# Substitutions in a minibinder against a Pseudoalteromonadaceae beta-lactamase hydrolase-like protein

The target is a beta-lactamase hydrolase-like protein from Pseudoalteromonadaceae.

Target sequence: MNKFIQLACAALLSFSALAAQTAATKLDILNLKAQSEHVLTSGQPSQTDFAKLKQLGVKNIINLRGDNETNWSEQELVTELGMNYYHIPVQSKADITIENATKLQALLNEHQQQTTLLHCASSNRVGALVALYNAITLKKPVDEAVEIGKQWGLKSLEGVVRSKVNEEVGQP

Starting binder: SFLEAQKKQVEEQAASGSVSQAKIIEAAYDEAKDFFSDDDKEFLEFLDFVLDFFKKKYPDEPEVKKALKELKKKAEKRRKKLKQ

Backbone model:
Amino acid sequence: MNKFIQLACAALLSFSALAAQTAATKLDILNLKAQSEHVLTSGQPSQTDFAKLKQLGVKNIINLRGDNETNWSEQELVTELGMNYYHIPVQSKADITIENATKLQALLNEHQQQTTLLHCASSNRVGALVALYNAITLKKPVDEAVEIGKQWGLKSLEGVVRSKVNEEVGQP
Amino acid sequence: SFLEAQKKQVEEQAASGSVSQAKIIEAAYDEAKDFFSDDDKEFLEFLDFVLDFFKKKYPDEPEVKKALKELKKKAEKRRKKLKQ
């Protein structure tokens, strides 16, 4: 195959990723939002939504839901559709930890060039881990870190996040 | 409390209009399974809140009625376990 044609095909796929991100935000998925050129966040996609996400150019699925939250295997479905599947189970408030926040950030850094959907049930856990990373690792003031977490879906877990930040850095 | 924060989250999601109300009900149940899994009283209180809120606000929407029927069955199943 001509090397020049291979380079042109790669460039077209990059433009398709931008178009796919724009189109993906119109899917009926709870709290679906584009956080950057290559990162979408949401609540739980349906089984048929995963096929649409694949068709729109999504390459990676990061799932934060706990084990056995569905009666069907998301891993099998995502993998059968030809997307990469990553699971960081945040099964309870106890799993909202800097260790899991660091794992999440590492996955996002590893896949910066590919469109990734990051989800849980409502995007709440997504926002919680993002807030923890910003407060604890990046050392931002907790109010600023919480506001960033809210952009990523943090809502009812705000109190849990604030408590865990206080435990880690202590009280002023 | 976390229970009250969860109720407020559902109310705000429903008011946003950005996604179907049936999807909000489904996500509320999914999240409740995780974060109230070891507290049947709070689990049932939250589900009863969701049932009442959407029944009052969206009484004539077929997809909401279907989602609430499923939610009610899950609440009743859990409630029977508590009586045993």

All structures and binding outcomes here are computed predictions, not measurements.

## Trial 1: S20I

S20I comes out level with the starting design in the prediction. Binder S20, in the loop between helices 1 and 2, hydrogen bonds through its backbone to target D28. Isoleucine rests against D28 instead, and binder E31 loses its hydrogen bond to target N124. The starting design remains the incumbent, the best so far.

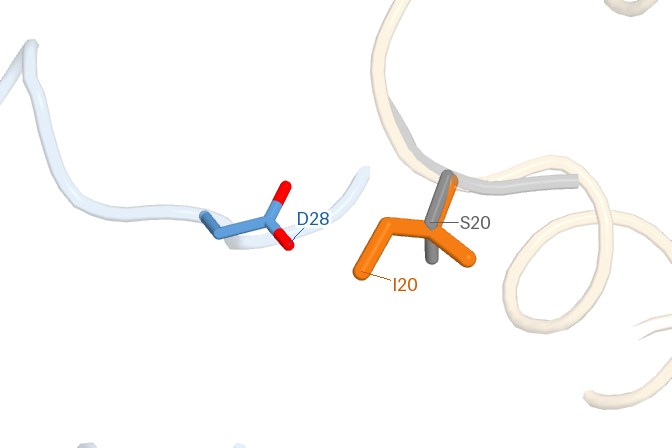
S20I beside target D28, with the old side chain gray, the new one orange and the target's residues blue. Here and below, any dashes link polar atoms that lie close in one sampled model; the discussion ignores those that don't recur across predictions.

## Trial 2: E31Y

With E31Y, the design falls far behind in the prediction. Binder E31, on helix 2, hydrogen bonds to target S122 and N124, whereas the tyrosine variant cannot be placed reliably on the target. A bulky, uncharged ring is probably a poor stand-in for a carboxylate at this polar site. The substitution is dropped.

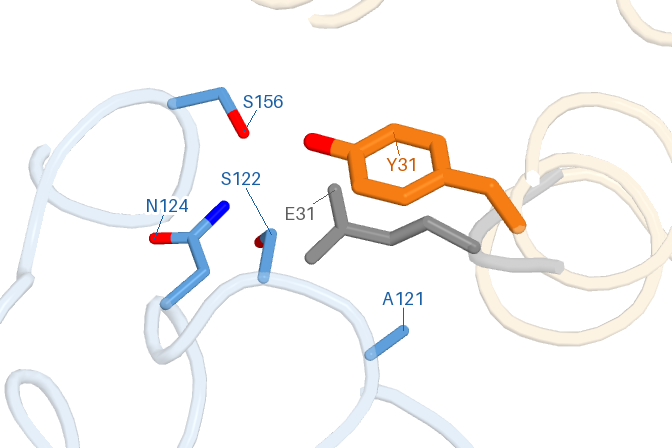
E31Y laid onto the earlier design's pose, with target A121, S122, N124 and S156.

## Trial 3: V19T

The prediction finds little to choose between V19T and the incumbent. In the binder's loop, V19 lies against target D28 and L30. Threonine, similar in shape but more polar, keeps only the L30 contact, which suggests that touching D28 from here matters little. Valine stays.

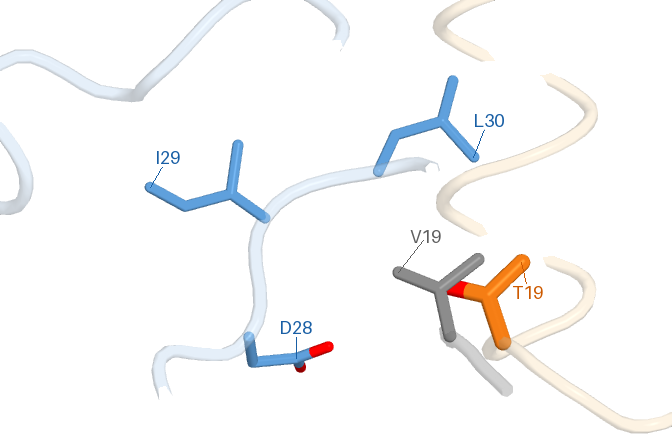
V19T with target D28, I29 and L30.

## Trial 4: Q13I

Q13I also ends in a predicted tie. Binder Q13, on helix 1, only grazes target L30, N31, S122 and K155. Isoleucine settles against K155, and binder S20 gains a hydrogen bond to target D28, but these changes bring no clear benefit and the incumbent stands.

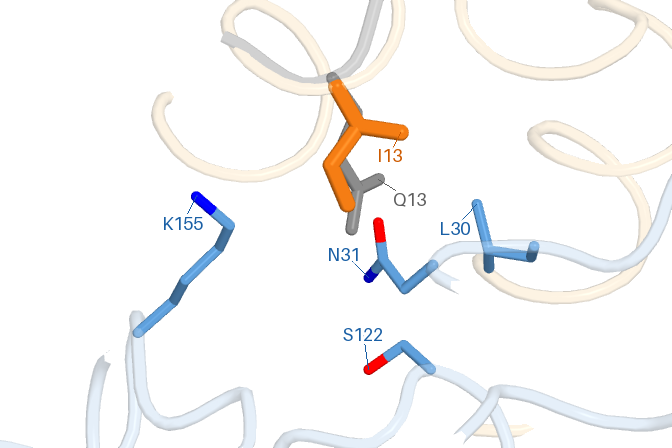
Q13I among target L30, N31, S122 and K155.

## Trial 5: E63D

E63D leaves the predicted standing essentially unchanged. The position is on binder helix 4, where neither glutamate nor aspartate makes lasting contact with the target. Shortening a side chain away from the interface while keeping its charge would be expected to do little. It is not adopted.

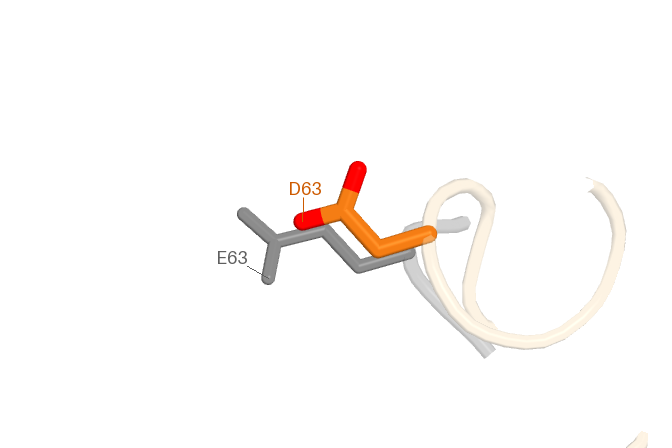
E63D, with no target residue close enough to be drawn.

## Trial 6: F35H

F35H comes out behind in the prediction. Binder F35, on helix 2, nestles against target S92, K93, R125 and L157, and with histidine no dependable binding arrangement emerges. Leucine and the hydrocarbon stems of lysine and arginine likely suit a nonpolar ring better than a smaller, polar one. Phenylalanine is retained.

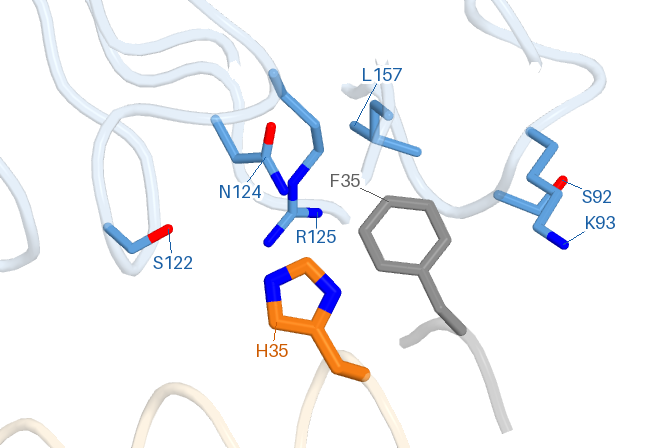
F35H with target S92, K93, S122, N124, R125 and L157.

## Trial 7: Q6M

The prediction puts Q6M ahead. Binder Q6, on helix 1, both touches and hydrogen bonds to target S156. Methionine keeps the contact without the bond, while binder S20 gains a hydrogen bond to target D28. A flexible nonpolar chain may cover S156 at a lower cost in shedding water, though the contacts alone do not settle the reason. The M6 design becomes the incumbent.

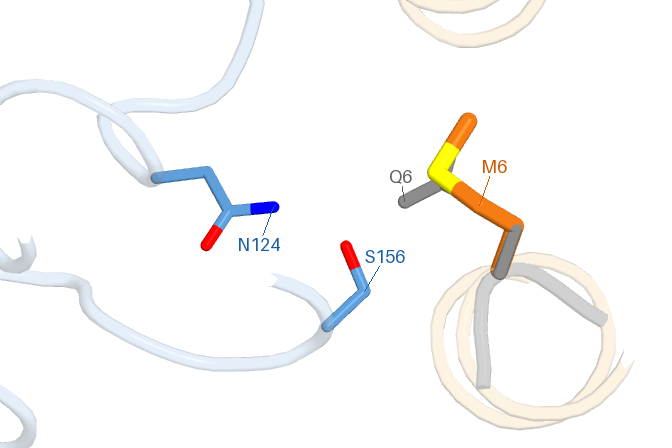
Q6M near target N124 and S156.

## Trial 8: E31L

E31L lands far behind the new incumbent in the prediction. Leucine cannot make glutamate's hydrogen bonds to target S122 and N124, and the variant's position on the target is uncertain. As leucine is much smaller than tyrosine, ring bulk alone seems unlikely to explain the losses here. E31 stays.

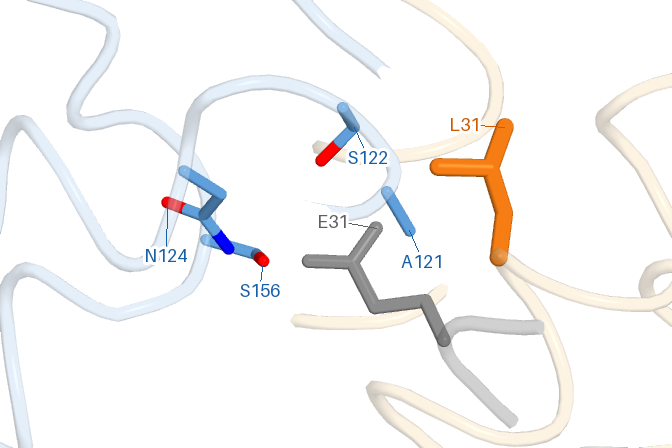
E31L with target A121, S122, N124 and S156.

## Trial 9: Q13F

Q13F moves the design ahead in the prediction. In the incumbent, binder Q13 leans only on target L30, while phenylalanine reaches across L30, N31, S122 and K155. Binder E12 also gains a salt bridge to target K155. The broad ring plausibly fills a space that glutamine and isoleucine cover only in part. F13 joins M6 in the incumbent.

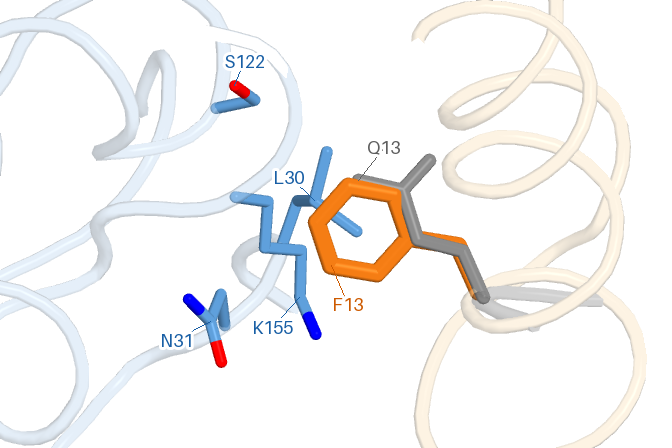
Q13F among target L30, N31, S122 and K155.

## Trial 10: E12D

E12D draws even with the incumbent in the prediction. On binder helix 1, the shorter aspartate loses the salt bridge from E12 to target K155 and finds no stable replacement. The bridge therefore appears dispensable, which suggests that the previous gain owes more to the F13 ring itself. E12 is kept.

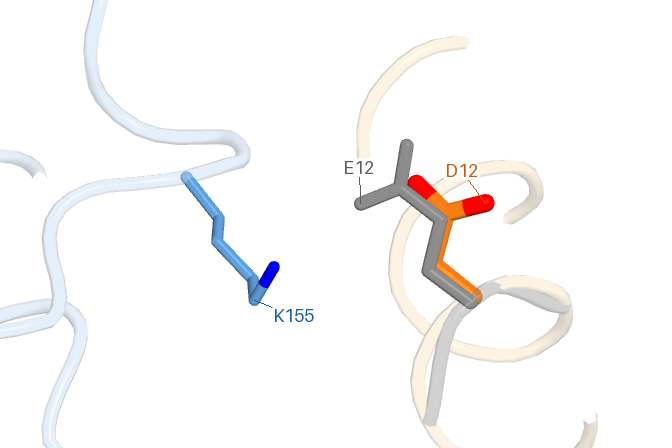
E12D beside target K155.

## Trial 11: F13V

With F13V, the design comes out far behind in the prediction. The ring that spans target L30, N31, S122 and K155 gives way to a short, branched side chain, and no convincing complex results. Together with isoleucine's earlier tie with glutamine, this suggests that hydrophobicity needs size and reach to help here. F13 remains.

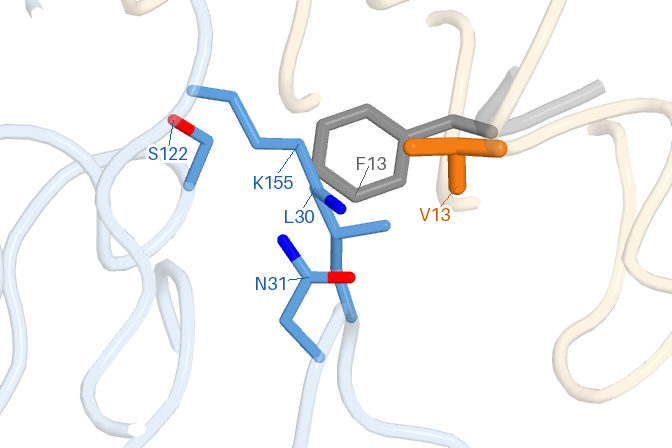
F13V with target L30, N31, S122 and K155.

## Trial 12: E31R

The prediction places E31R far behind. Binder E31 hydrogen bonds to target S122 and N124 and also presses against N124, but the arginine variant has no well-defined placement. Arginine is polar, yet it is longer and brings positive charge near target R65 and R125, where repulsion is plausible. The incumbent is unchanged.

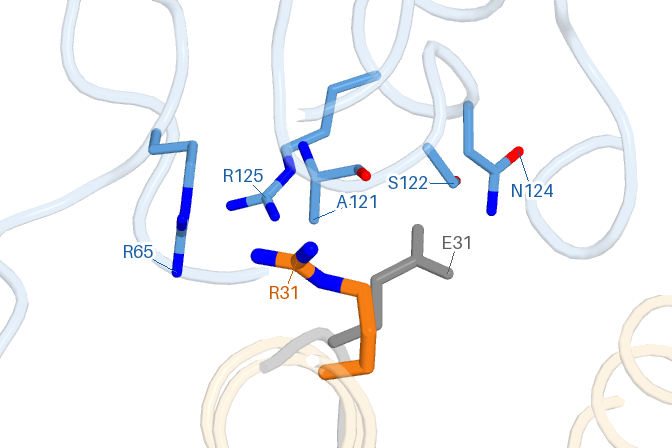
E31R laid onto the earlier design's pose, with target R65, A121, S122, N124 and R125.

## Trial 13: A5Y

A5Y trails far behind in the prediction. Binder A5, on helix 1, sets its methyl group against target S156, and the tyrosine variant cannot be positioned with confidence. The helix probably passes too close to this target loop to admit a ring, and alanine stays.

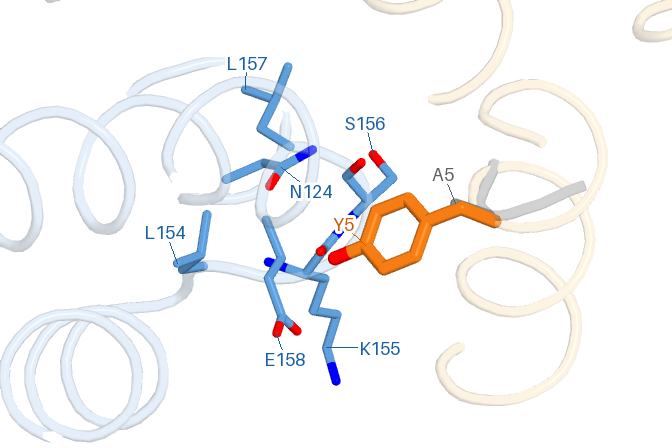
A5Y laid onto the earlier design's pose, with target N124, L154, K155, S156, L157 and E158.

## Trial 14: A5L

A5L likewise comes out far behind in the prediction. Leucine still touches target S156, as alanine does, so the contacts do not explain the drop. Since both larger side chains fare poorly, limited room is a reasonable inference. Binder A5 is retained.

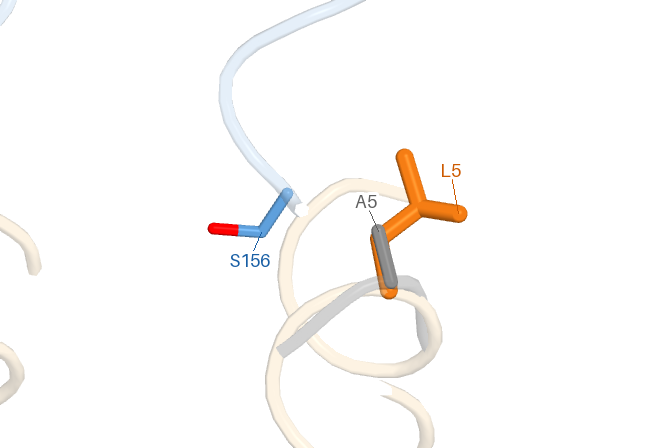
A5L beside target S156.

## Trial 15: D34T

D34T comes out ahead in the prediction. Binder D34, on helix 2, forms a salt bridge with target R125. Threonine gives that up, hydrogen bonds to target E69 and rests against target Q91. Its hydroxyl can donate a bond to an acid that aspartate would tend to repel, which may outweigh the lost bridge. T34 is carried forward with M6 and F13.

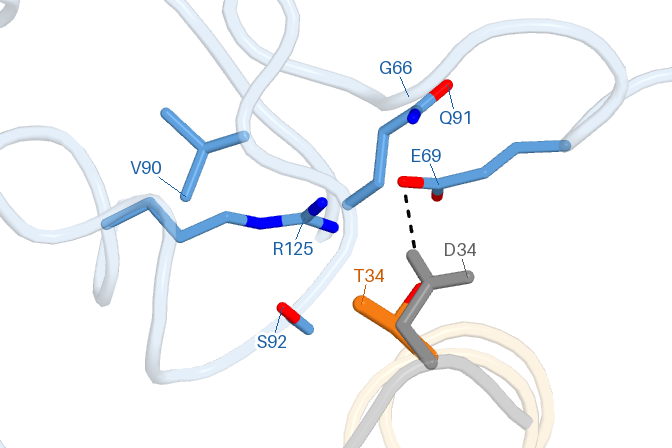
D34T with target G66, E69, V90, Q91, S92 and R125.

## Trial 16: E31Q

E31Q finishes far behind in the prediction. Glutamine preserves the hydrogen bonds to target S122 and N124, and binder Q9 even adds one to S122, so the contacts do not account for the result. Glutamine closely matches glutamate in shape but lacks its negative charge, as do tyrosine, leucine and arginine. That charge may be what counts, perhaps by strengthening the bonds or complementing the nearby target arginines. E31 is kept.

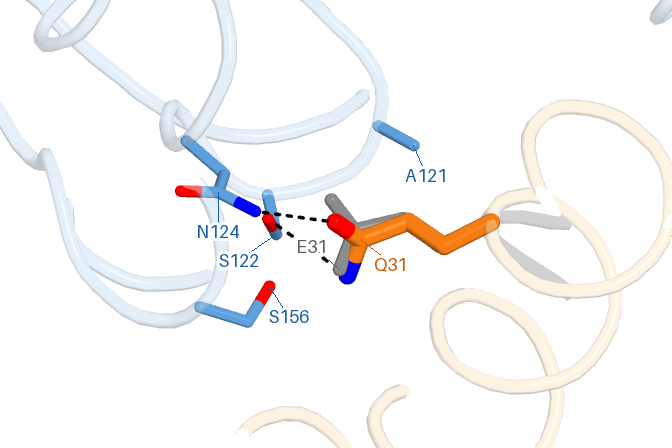
E31Q with target A121, S122, N124 and S156.

## The final design

The best design overall carries Q6M+Q13F+D34T. It comes out far ahead of the starting design in the prediction, and its interface is modelled with confidence.

Final binder: SFLEAMKKQVEEFAASGSVSQAKIIEAAYDEAKTFFSDDDKEFLEFLDFVLDFFKKKYPDEPEVKKALKELKKKAEKRRKKLKQ

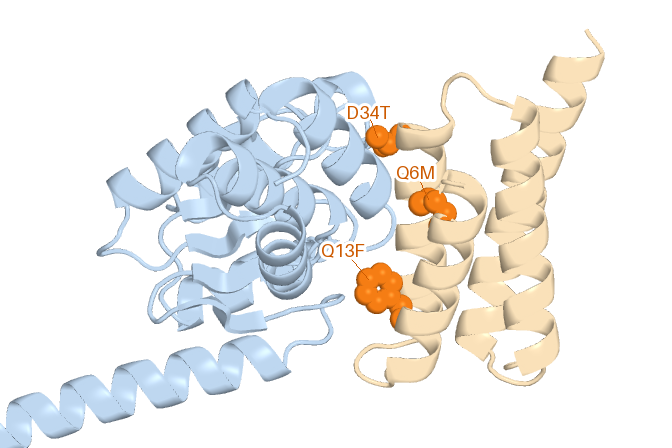
The whole final complex, with the target pale blue, the binder pale orange and the side chains that differ from the start as orange spheres.

## What this target wants from a binder

On binder helix 1, the predictions favor a small alanine at position 5 and methionine over glutamine at 6, both against target S156. They favor a broad aromatic ring at 13, covering target L30, N31, S122 and K155.

On helix 2, they favor glutamate at 31, bonded to target S122 and N124, and threonine at 34, facing target E69 and Q91. Position 35 is best served by the nonpolar phenylalanine, against target S92, K93, R125 and L157.

Other modelled contacts go untested. Binder F2 lies on target K93, S156 and L157, and binder Q9 hydrogen bonds to target N124 and S156. Salt bridges link binder K23 to target D28 and D49, and binder D30 to target R65. Binder positions 12, 19, 20 and 63 tolerate the substitution tried at each.

The predictions argue against enlarging binder position 5, shrinking the ring at 13, placing histidine at 35, or giving up the negative charge at 31, even when its hydrogen bonds survive.